Reading an antibody interface on a MarR family regulator

The starting design is an antibody Fv that sits against a largely helical surface of a MarR family DNA-binding transcriptional regulator from Hyphomicrobiales. Plausible as they may seem, all structures and binding effects here are computed, not measured.

Target: MTSTPDDAAVSAWVALARAYRLAFATFEARLKAENLPPMAWYDALWELEKAGEAGLRPFELEQAMLFEQYNLSRLVERLARAGLVERCPCPEDRRGQVLSITAEGKATRARMWRVYGAALAETIGGRLDDGELRLLADLLRKLG

Starting design: VH: QVQLQQWGAGLLKPSETLSLTCGVYGESFSGYLWSWVRQPPGKRLEWIGEINSKGMTWYHPSLKSRVTISLDMSKNQFSLNLTSVTAADTAVYFCARIGTGPTVRLEPWGQGTLVTVSS VL: DIQMTQSPSFVSASVGDRVTITCRASQGIFSNLAWYQQKPGKAPKLVIYAASNLQSGVPSRFSGSGSGTEFTLTISSLQPEDFATYYCQHGGEYISFGQGTKLEIK

Predicted complex (target, then binder):
């Protein structure tokens, strides 16, 4: 094959981009069908749940999230309106805020994982065996 | 410590509605999912569905058309209604709390209520 | 819907024996698996969660292992109070239980 640029890098990139797009669309569709919030909410809630009672400052949350947010402040406001996240005064900087997950936020994140995790198992986990999954993860870590 | 106690009628005729209530003691509903699970005689446990503190419900597809789970915040109770029962619905019914961690676990459980549907 | 299959269906064993019970998921479930002990006329009792974590108050002779599709519950030295039926449980979109393994005194 002599197509330019026909190297393995282009092929791997196209395959990766398509796989991500399909999987993410599946996750979003499944959550919506169950009247659950979108993936960005799961991302934020999970990071805040991992942080525990200490919580995270908005910048820390942004850095920890898997998916980039163009407007983190709006996402946080929507989470707070839904009762899933609280804003508290920062102990070390009274001008700042610390974000923490609420009891309802934890329950919502847990229910979302039930749906999201099942979709993940069906898309990625169901099409590759455990050895292939470990290899795929190892290869992708070399890129990031 | 959190305890669940359940009650309701245990003997039904076909086509009647099963109605059970679970009282939650020592904790509020917030932060957890609250479930009903049943066990037909000699068979495996079967998850029926669950409810959160805002009244959102999720049901097993095989029962979705007949089941309603609801909560009463003022009494700290949640309930199960299963319509149009048949002999296949004979089982011990349990309520259980679902934790909020990264994996699903049911703890604690109610004491169980045997519901028998006469043939 | 993910099916959970346990083996064996029953185990006949003596006090002091080491017992291993297996649970297989029809699809990969990562480590989202719990084990329950149930005695006749009683509600199930959580023993292991997240495949390998021992629930508070459960004796250390109980252990769990596995990930993906294959999971085991091990009782390292059987005690009289351990004779019961054991169930595995997966918590996906729907919660699924195995058919149970009855552990009987020999």
């Amino acid at each position: 094959m002599t197509s330019t640029p026909d190297d393995a890098a282009v092929s791997a990139w196209v395959a990766l981009a398509r796989a991500y797009r399909l999987a993410f669309a599946t996750f979003e569709a499944r959550l919506k069908a169950e009247n659950l919030p979108p993936m960005a909410w799961y991302d934020a809630l999970w990071e805040l749940e991992k942080a525990g009672e200490a919580g995270l400052r908005p910048f820390e949350l942004e850095q920890a999230m898997l998916f980039e947010q163009y407007n983190l402040s709006r996402l946080v406001e929507r989470l707070a309106r839904a009762g899933l996240v609280e804003r508290c005064p920062c102990p070390e900087d009274r001008r700042g805020q610390v974000l923490s997950i609420t009891a309802e936020g934890k329950a919502t994140r847990a229910r979302m994982w039930r749906v999201y995790g099942a979709a993940l198992a069906e898309t990625i986990g169901g099409r590759l065996d455990d050895g292939e999954l470990r290899l795929l993860a190892d290869l992708l870590r070399k890129l990031g | 410590q959190v305890q669940l106690q359940q009650w309701g009628a245990g003997l039904l005729k076909p086509s009647e509605t099963l109605s059970l209530t679970c009282g939650v003691y020592g904790e509020s509903f917030s932060g957890y999912l609250w479930s009903w699970v049943r066990q037909p005689p000699g068979k495996r446990l079967e998850w029926i569905g669950e409810i959160n503190s805002k009244g959102m419900t999720w049901y097993h597809p095989s029962l979705k058309s007949r089941v309603t789970i609801s909560l009463d915040m003022s009494k700290n109770q949640f309930s199960l209604n299963l319509t149009s029962v048949t002999a296949a619905d004979t089982a011990v019914y349990f309520c259980a709390r679902i934790g909020t961690g990264p994996t699903v676990r049911l703890e604690p459980w109610g004491q169980g209520t045997l519901v028998t549907v006469s043939s | 819907d993910i099916q959970m299959t346990q083996s064996p269906s029953f185990v006949s064993a003596s006090v002091g024996d080491r017992v291993t019970i297996t649970c297989r998921a029809s699809q990969g479930i990562f480590s989202n698996l719990a084990w329950y002990q149930q005695k006749p006329g009683k509600a199930p009792k959580l023993v292991i969660y997240a495949a390998s974590n021992l629930q508070s108050g459960v004796p250390s002779r109980f252990s769990g292992s596995g990930s993906g599709t294959e999971f085991t519950l091990t009782i390292s030295s059987l005690q009289p109070e351990d004779f019961a039926t054991y169930y595995c449980q997966h918590g996906g979109e729907y919660i699924s239980f195995g058919q149970g393994t009855k552990l009987e005194i020999k």

Antibody residues carry H: (heavy) or L: (light) and are numbered sequentially along each chain; unprefixed residues are the target's. CDR-H2 reaches Glu34, Asn35, Glu104, Arg111 and Arg114. CDR-H3 runs along the helix from Lys106 to Arg114, while CDR-L3 meets Arg114 and CDR-L1 touches Leu120. Each mutant is compared with the working design, the best so far.

1. Q: H:Lys54 in CDR-H2 hydrogen-bonds to the backbone of Ala82. How does H:K54V change predicted affinity? A: It probably lowers it sharply, and no reliable binding pose emerges. Valine presumably lacks the reach and the charged tip that suit this spot near Glu104. Lysine stays.

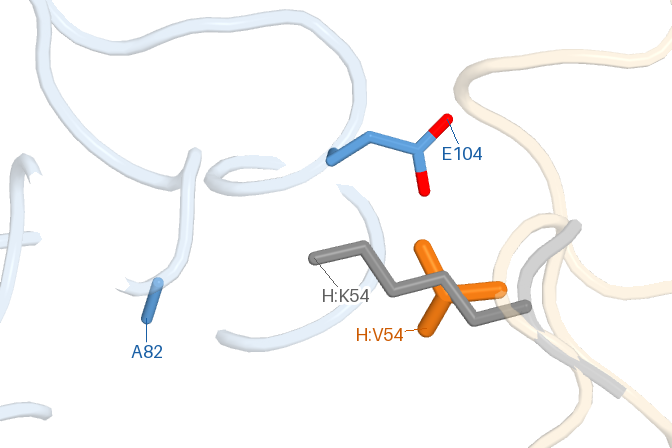
H:K54V near Ala82 and Glu104, with the old side chain gray, the new one orange and target residues blue. The close-ups each come from a single predicted structure, whose polar contacts are dashed; some don't hold up in repeat predictions, and the text doesn't count them.

2. Q: H:Pro102 in CDR-H3 makes a backbone hydrogen bond to Trp113. Does H:P102L do anything to binding? A: Yes, it is predicted to strengthen it. Leucine keeps the bond and nestles against Trp46 and Trp113, likely covering aromatic surface that proline cannot reach. This mutant becomes the working design.

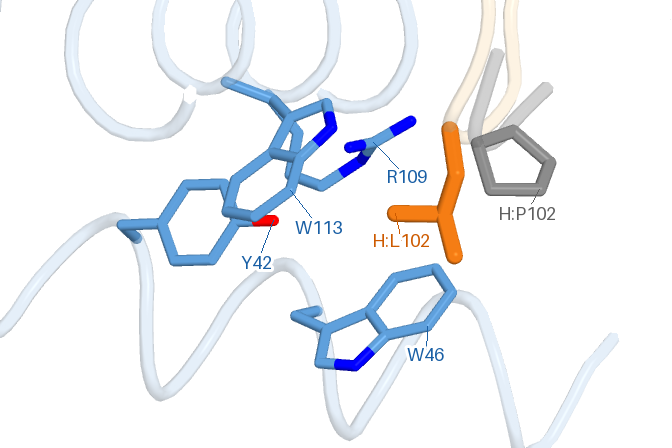
H:P102L with Tyr42, Trp46, Arg109 and Trp113.

3. Q: L:Glu93 in CDR-L3 now forms a salt bridge with Arg30, touches Val115, bonds through its backbone to Arg111 and Arg114, and presses against like-charged Glu34. Before L:E93G goes on the order sheet, does it hurt binding? A: No, it is expected to help. Glycine retains only the backbone bond to Arg111, so relief from the repulsion with Glu34 may outweigh the lost contacts. The swap is carried forward.

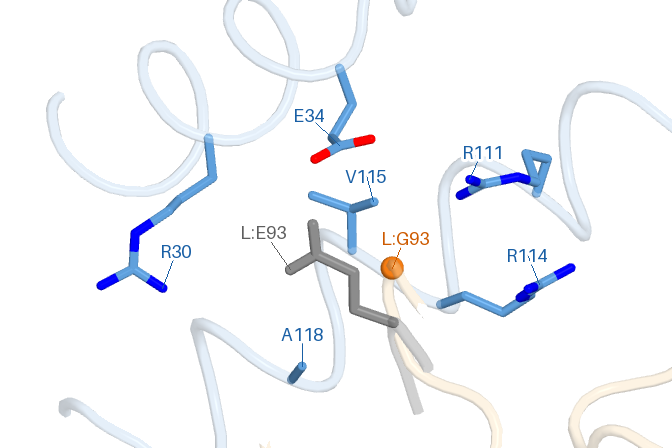
L:E93G with Arg30, Glu34, Arg111, Arg114, Val115 and Ala118.

4. Q: L:Gly28 in CDR-L1 just grazes Ala121. What does L:G28D do to predicted affinity? A: It probably lowers it. The aspartate lands near Asp130, and repulsion between the acids seems to cost more than L:Gly93 gains from a backbone bond with Arg114. Glycine stays.

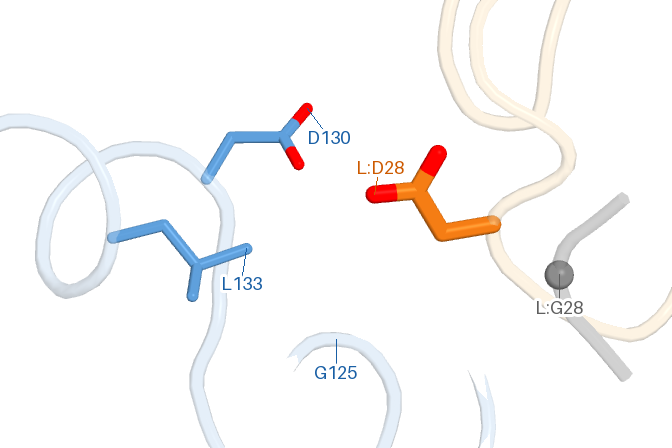
L:G28D with Gly125, Asp130 and Leu133.

5. Q: In the working design, H:Lys54 bonds to the Ala82 backbone and lies against Glu104. Does H:K54D affect binding at all? A: Yes, predicted binding weakens greatly, with no trustworthy pose. Like valine, aspartate is short and lacks a positive charge, and it may also repel Glu104. The swap is dropped.

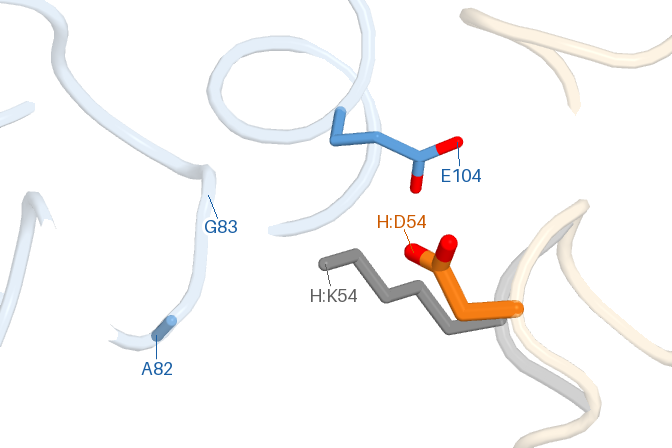
H:K54D laid onto the earlier design's pose, with Ala82, Gly83 and Glu104.

6. Q: L:Gly92 in CDR-L3 offers Arg114 a backbone hydrogen bond. Would ordering L:G92F mean giving up affinity? A: No, modelled binding improves. The ring settles against Trp113, Arg114, Gly117 and Ala118, and neighboring L:Gly93 shifts its backbone bonding from Arg111 to Arg114. The small Gly117 and Ala118 probably leave a shelf on the helix for a ring to fill. The swap joins the working design.

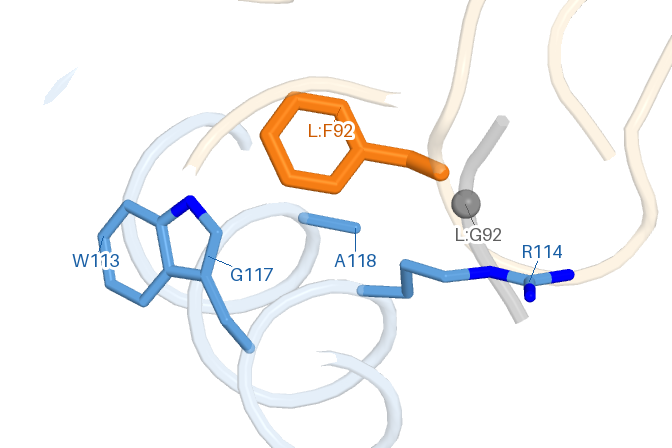
L:G92F with Trp113, Arg114, Gly117 and Ala118.

7. Q: Next door, L:Gly91 only brushes Arg114. How does L:G91L change affinity? A: The prediction is a drop. Leucine contacts Arg114 and bonds to it through the backbone, and L:Asn32 gains a hydrogen bond to Trp113. But hydrogen bonds disappear from H:Leu102 to Trp113, L:Gly93 to Arg114 and L:Tyr94 to Glu34. The added bulk appears to displace its neighbors, so glycine is kept.

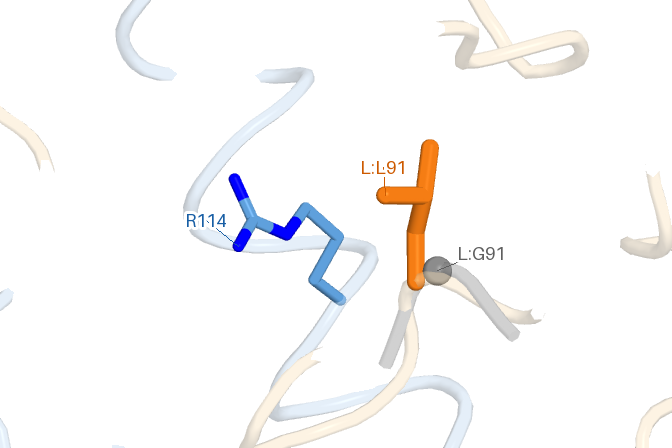
L:G91L beside Arg114.

8. Q: L:Gly93 holds Arg114 through backbone hydrogen bonds. Does L:G93A do anything to binding? A: Not really, it is predicted to be neutral. Those bonds persist and L:Gly91 adds one to Arg114, while L:Phe92 loses touch with Trp113. A small, uncharged residue seems sufficient here. The working design keeps glycine.

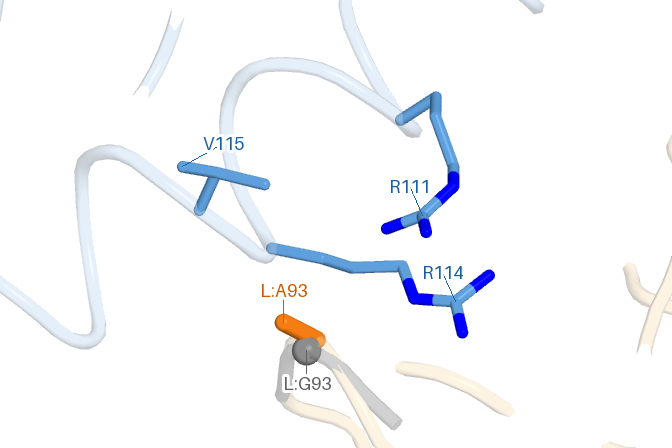
L:G93A with Arg111, Arg114 and Val115.

9. Q: H:Glu50 in CDR-H2 forms salt bridges with Arg111 and Arg114. Before H:E50Q is ordered, does it hurt binding? A: Yes, predicted binding suffers badly, and the antibody finds no dependable pose. Glutamine has nearly the same shape but no charge, which suggests the charge is what holds these arginines. Glutamate stays.

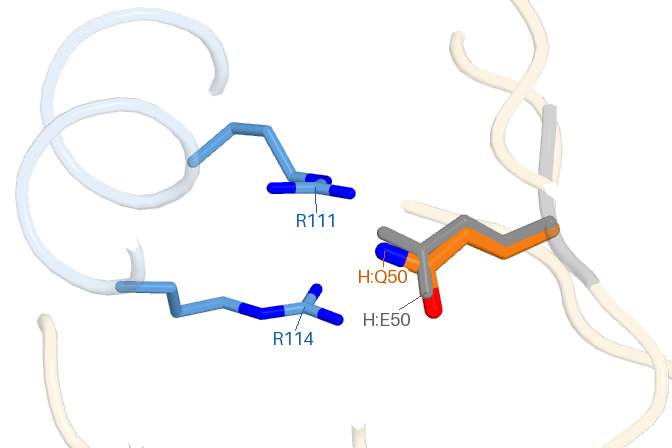
H:E50Q laid onto the earlier design's pose, with Arg111 and Arg114.

10. Q: How does H:E50I, which gives that same arginine-pairing glutamate a hydrophobic replacement, change affinity? A: A steep fall is predicted, again without a credible pose. Isoleucine offers the arginines neither charge nor side-chain hydrogen bonds, so both swaps point to a need for an acid. This mutant is set aside.

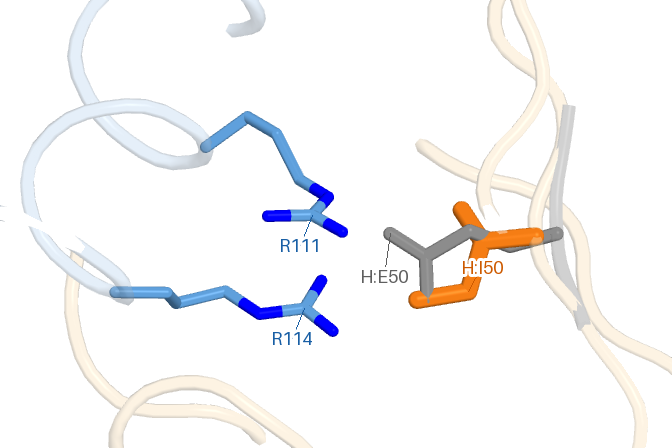
H:E50I laid onto the earlier design's pose, with Arg111 and Arg114.

11. Q: H:Gly101 in CDR-H3 makes a backbone hydrogen bond to Arg109. Does H:G101P matter for binding? A: Yes, it weakens computed binding. The bond survives and L:Gly91 even gains one to Arg114, so the contacts do not explain the loss. Proline may restrict a loop that needs glycine's freedom. Glycine remains.

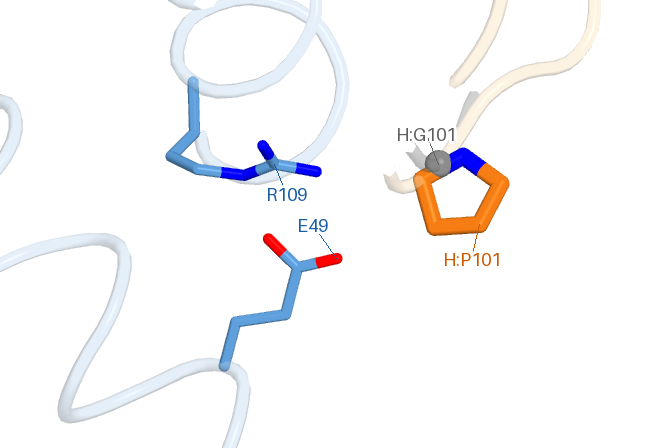
H:G101P with Glu49 and Arg109.

12. Q: H:Trp58 in CDR-H2 rests against Leu36 and Arg111 and hydrogen-bonds to the Glu34 backbone. If H:W58D goes on the order sheet, does binding suffer? A: Yes, heavily, by prediction. Aspartate gives up those contacts and sits near like-charged Glu34, and H:Glu50 loses its bridge to Arg111. New contacts from H:Thr57 to Arg111 and H:Thr100 to Ala110 do not compensate. Lost ring surface and repulsion probably both contribute. Tryptophan stays.

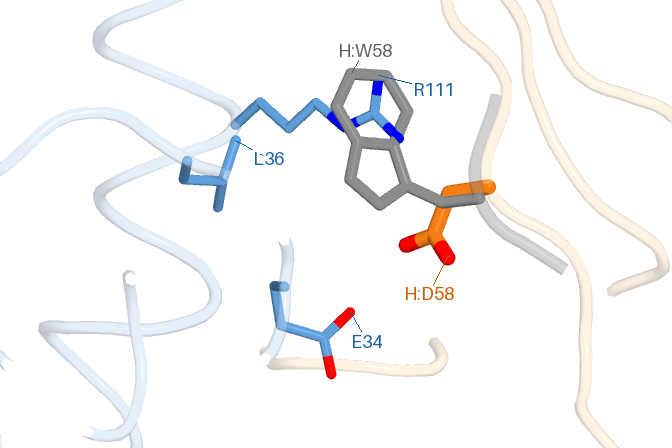
H:W58D with Glu34, Leu36 and Arg111.

13. Q: H:Ile98 in CDR-H3 has only glancing contact with Arg114. Which way does H:I98Q move predicted affinity? A: Probably down. Glutamine hydrogen-bonds to Arg114, and H:Thr100 gains contacts with Arg109 and Ala110, so the contacts give no clear reason. Perhaps isoleucine supports the loop, or a polar group is costly to bury here. The swap is not kept.

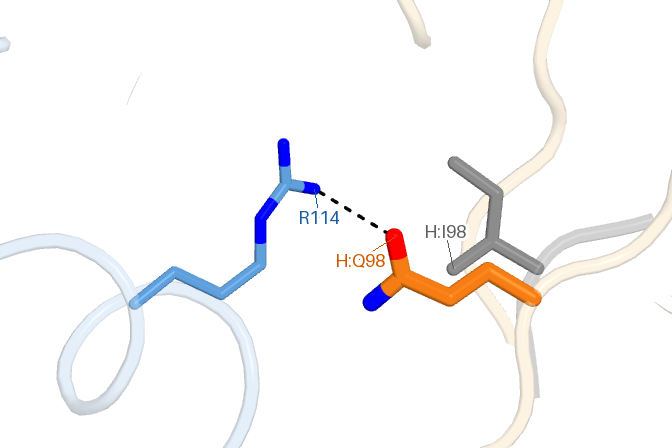
H:I98Q beside Arg114.

14. Q: H:Leu33 in CDR-H1 leans on Arg111. Does H:L33P do anything to binding? A: Yes, it is expected to weaken it. Proline makes no lasting target contact, and the bridge from H:Glu50 to Arg111 breaks. H:Trp58 leaves Leu36 for Arg114 and alters its bond to Glu34, while H:Thr57 bonds to Arg111. Leucine likely helps hold Arg111 in place, and it is retained.

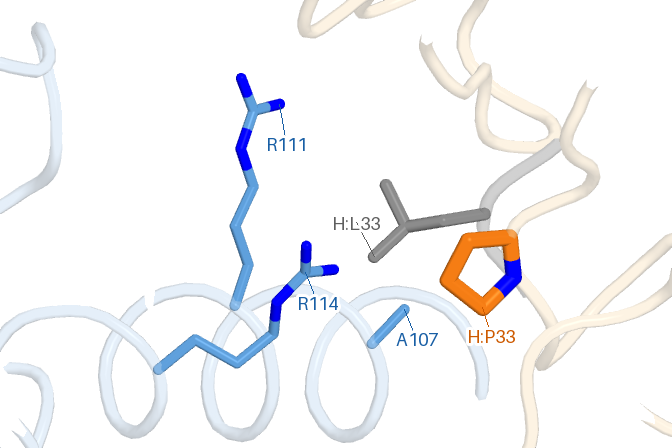
H:L33P with Ala107, Arg111 and Arg114.

15. Q: H:Leu102 lies against Trp46 and Trp113, with a backbone bond to the latter. Before H:L102M is ordered, does it hurt binding? A: No, it is essentially neutral in the prediction. Methionine makes the same contacts, suggesting that either flexible hydrophobic side chain can cover these rings. Leucine stays.

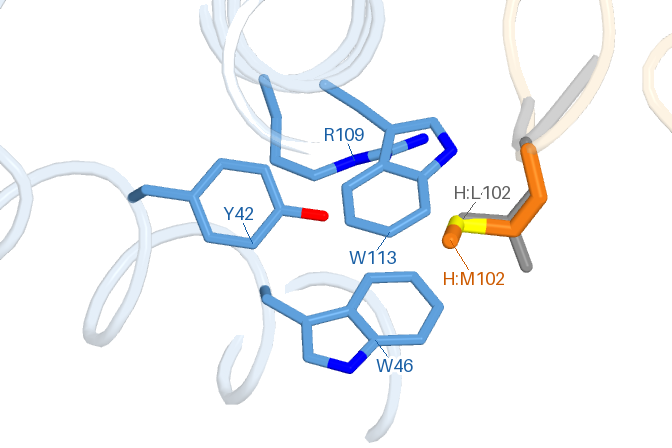
H:L102M with Tyr42, Trp46, Arg109 and Trp113.

The best design carries H:P102L + L:E93G + L:G92F. Its interface is modelled with confidence, and its predicted binding is far better than that of the starting design.

Final design: VH: QVQLQQWGAGLLKPSETLSLTCGVYGESFSGYLWSWVRQPPGKRLEWIGEINSKGMTWYHPSLKSRVTISLDMSKNQFSLNLTSVTAADTAVYFCARIGTGLTVRLEPWGQGTLVTVSS VL: DIQMTQSPSFVSASVGDRVTITCRASQGIFSNLAWYQQKPGKAPKLVIYAASNLQSGVPSRFSGSGSGTEFTLTISSLQPEDFATYYCQHGFGYISFGQGTKLEIK

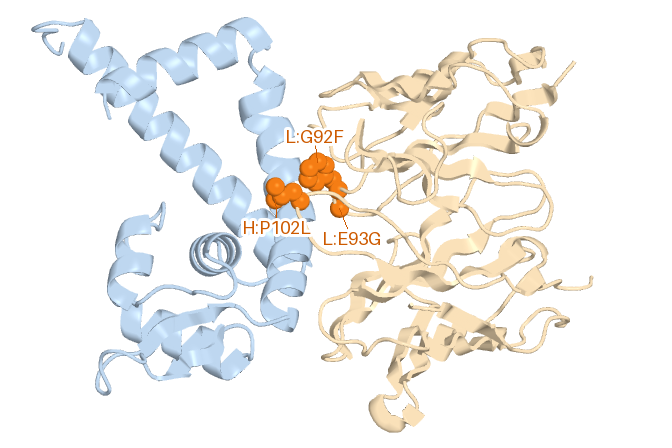
The whole final complex, with the target pale blue, the antibody pale orange and side chains that differ from the start as orange spheres.

Against this target, the predictions favor an acid at H:50 to pair with Arg111 and Arg114, with H:Leu33 and H:Trp58 flanking Arg111, and a long, positive side chain at H:54 beside Glu104. They favor hydrophobic cover around Trp113: leucine or methionine at H:102, which also reaches Trp46, and phenylalanine at L:92 over Gly117 and Ala118. L:93 does best small and uncharged, with its backbone bonding to Arg114.

The predictions disfavor acids near the target's own acids, whether at H:58 or L:93 by Glu34, H:54 by Glu104 or L:28 by Asp130. They also argue against proline at H:33 or H:101, leucine's bulk at L:91 and glutamine at H:98, where even a new hydrogen bond comes with weaker predicted binding.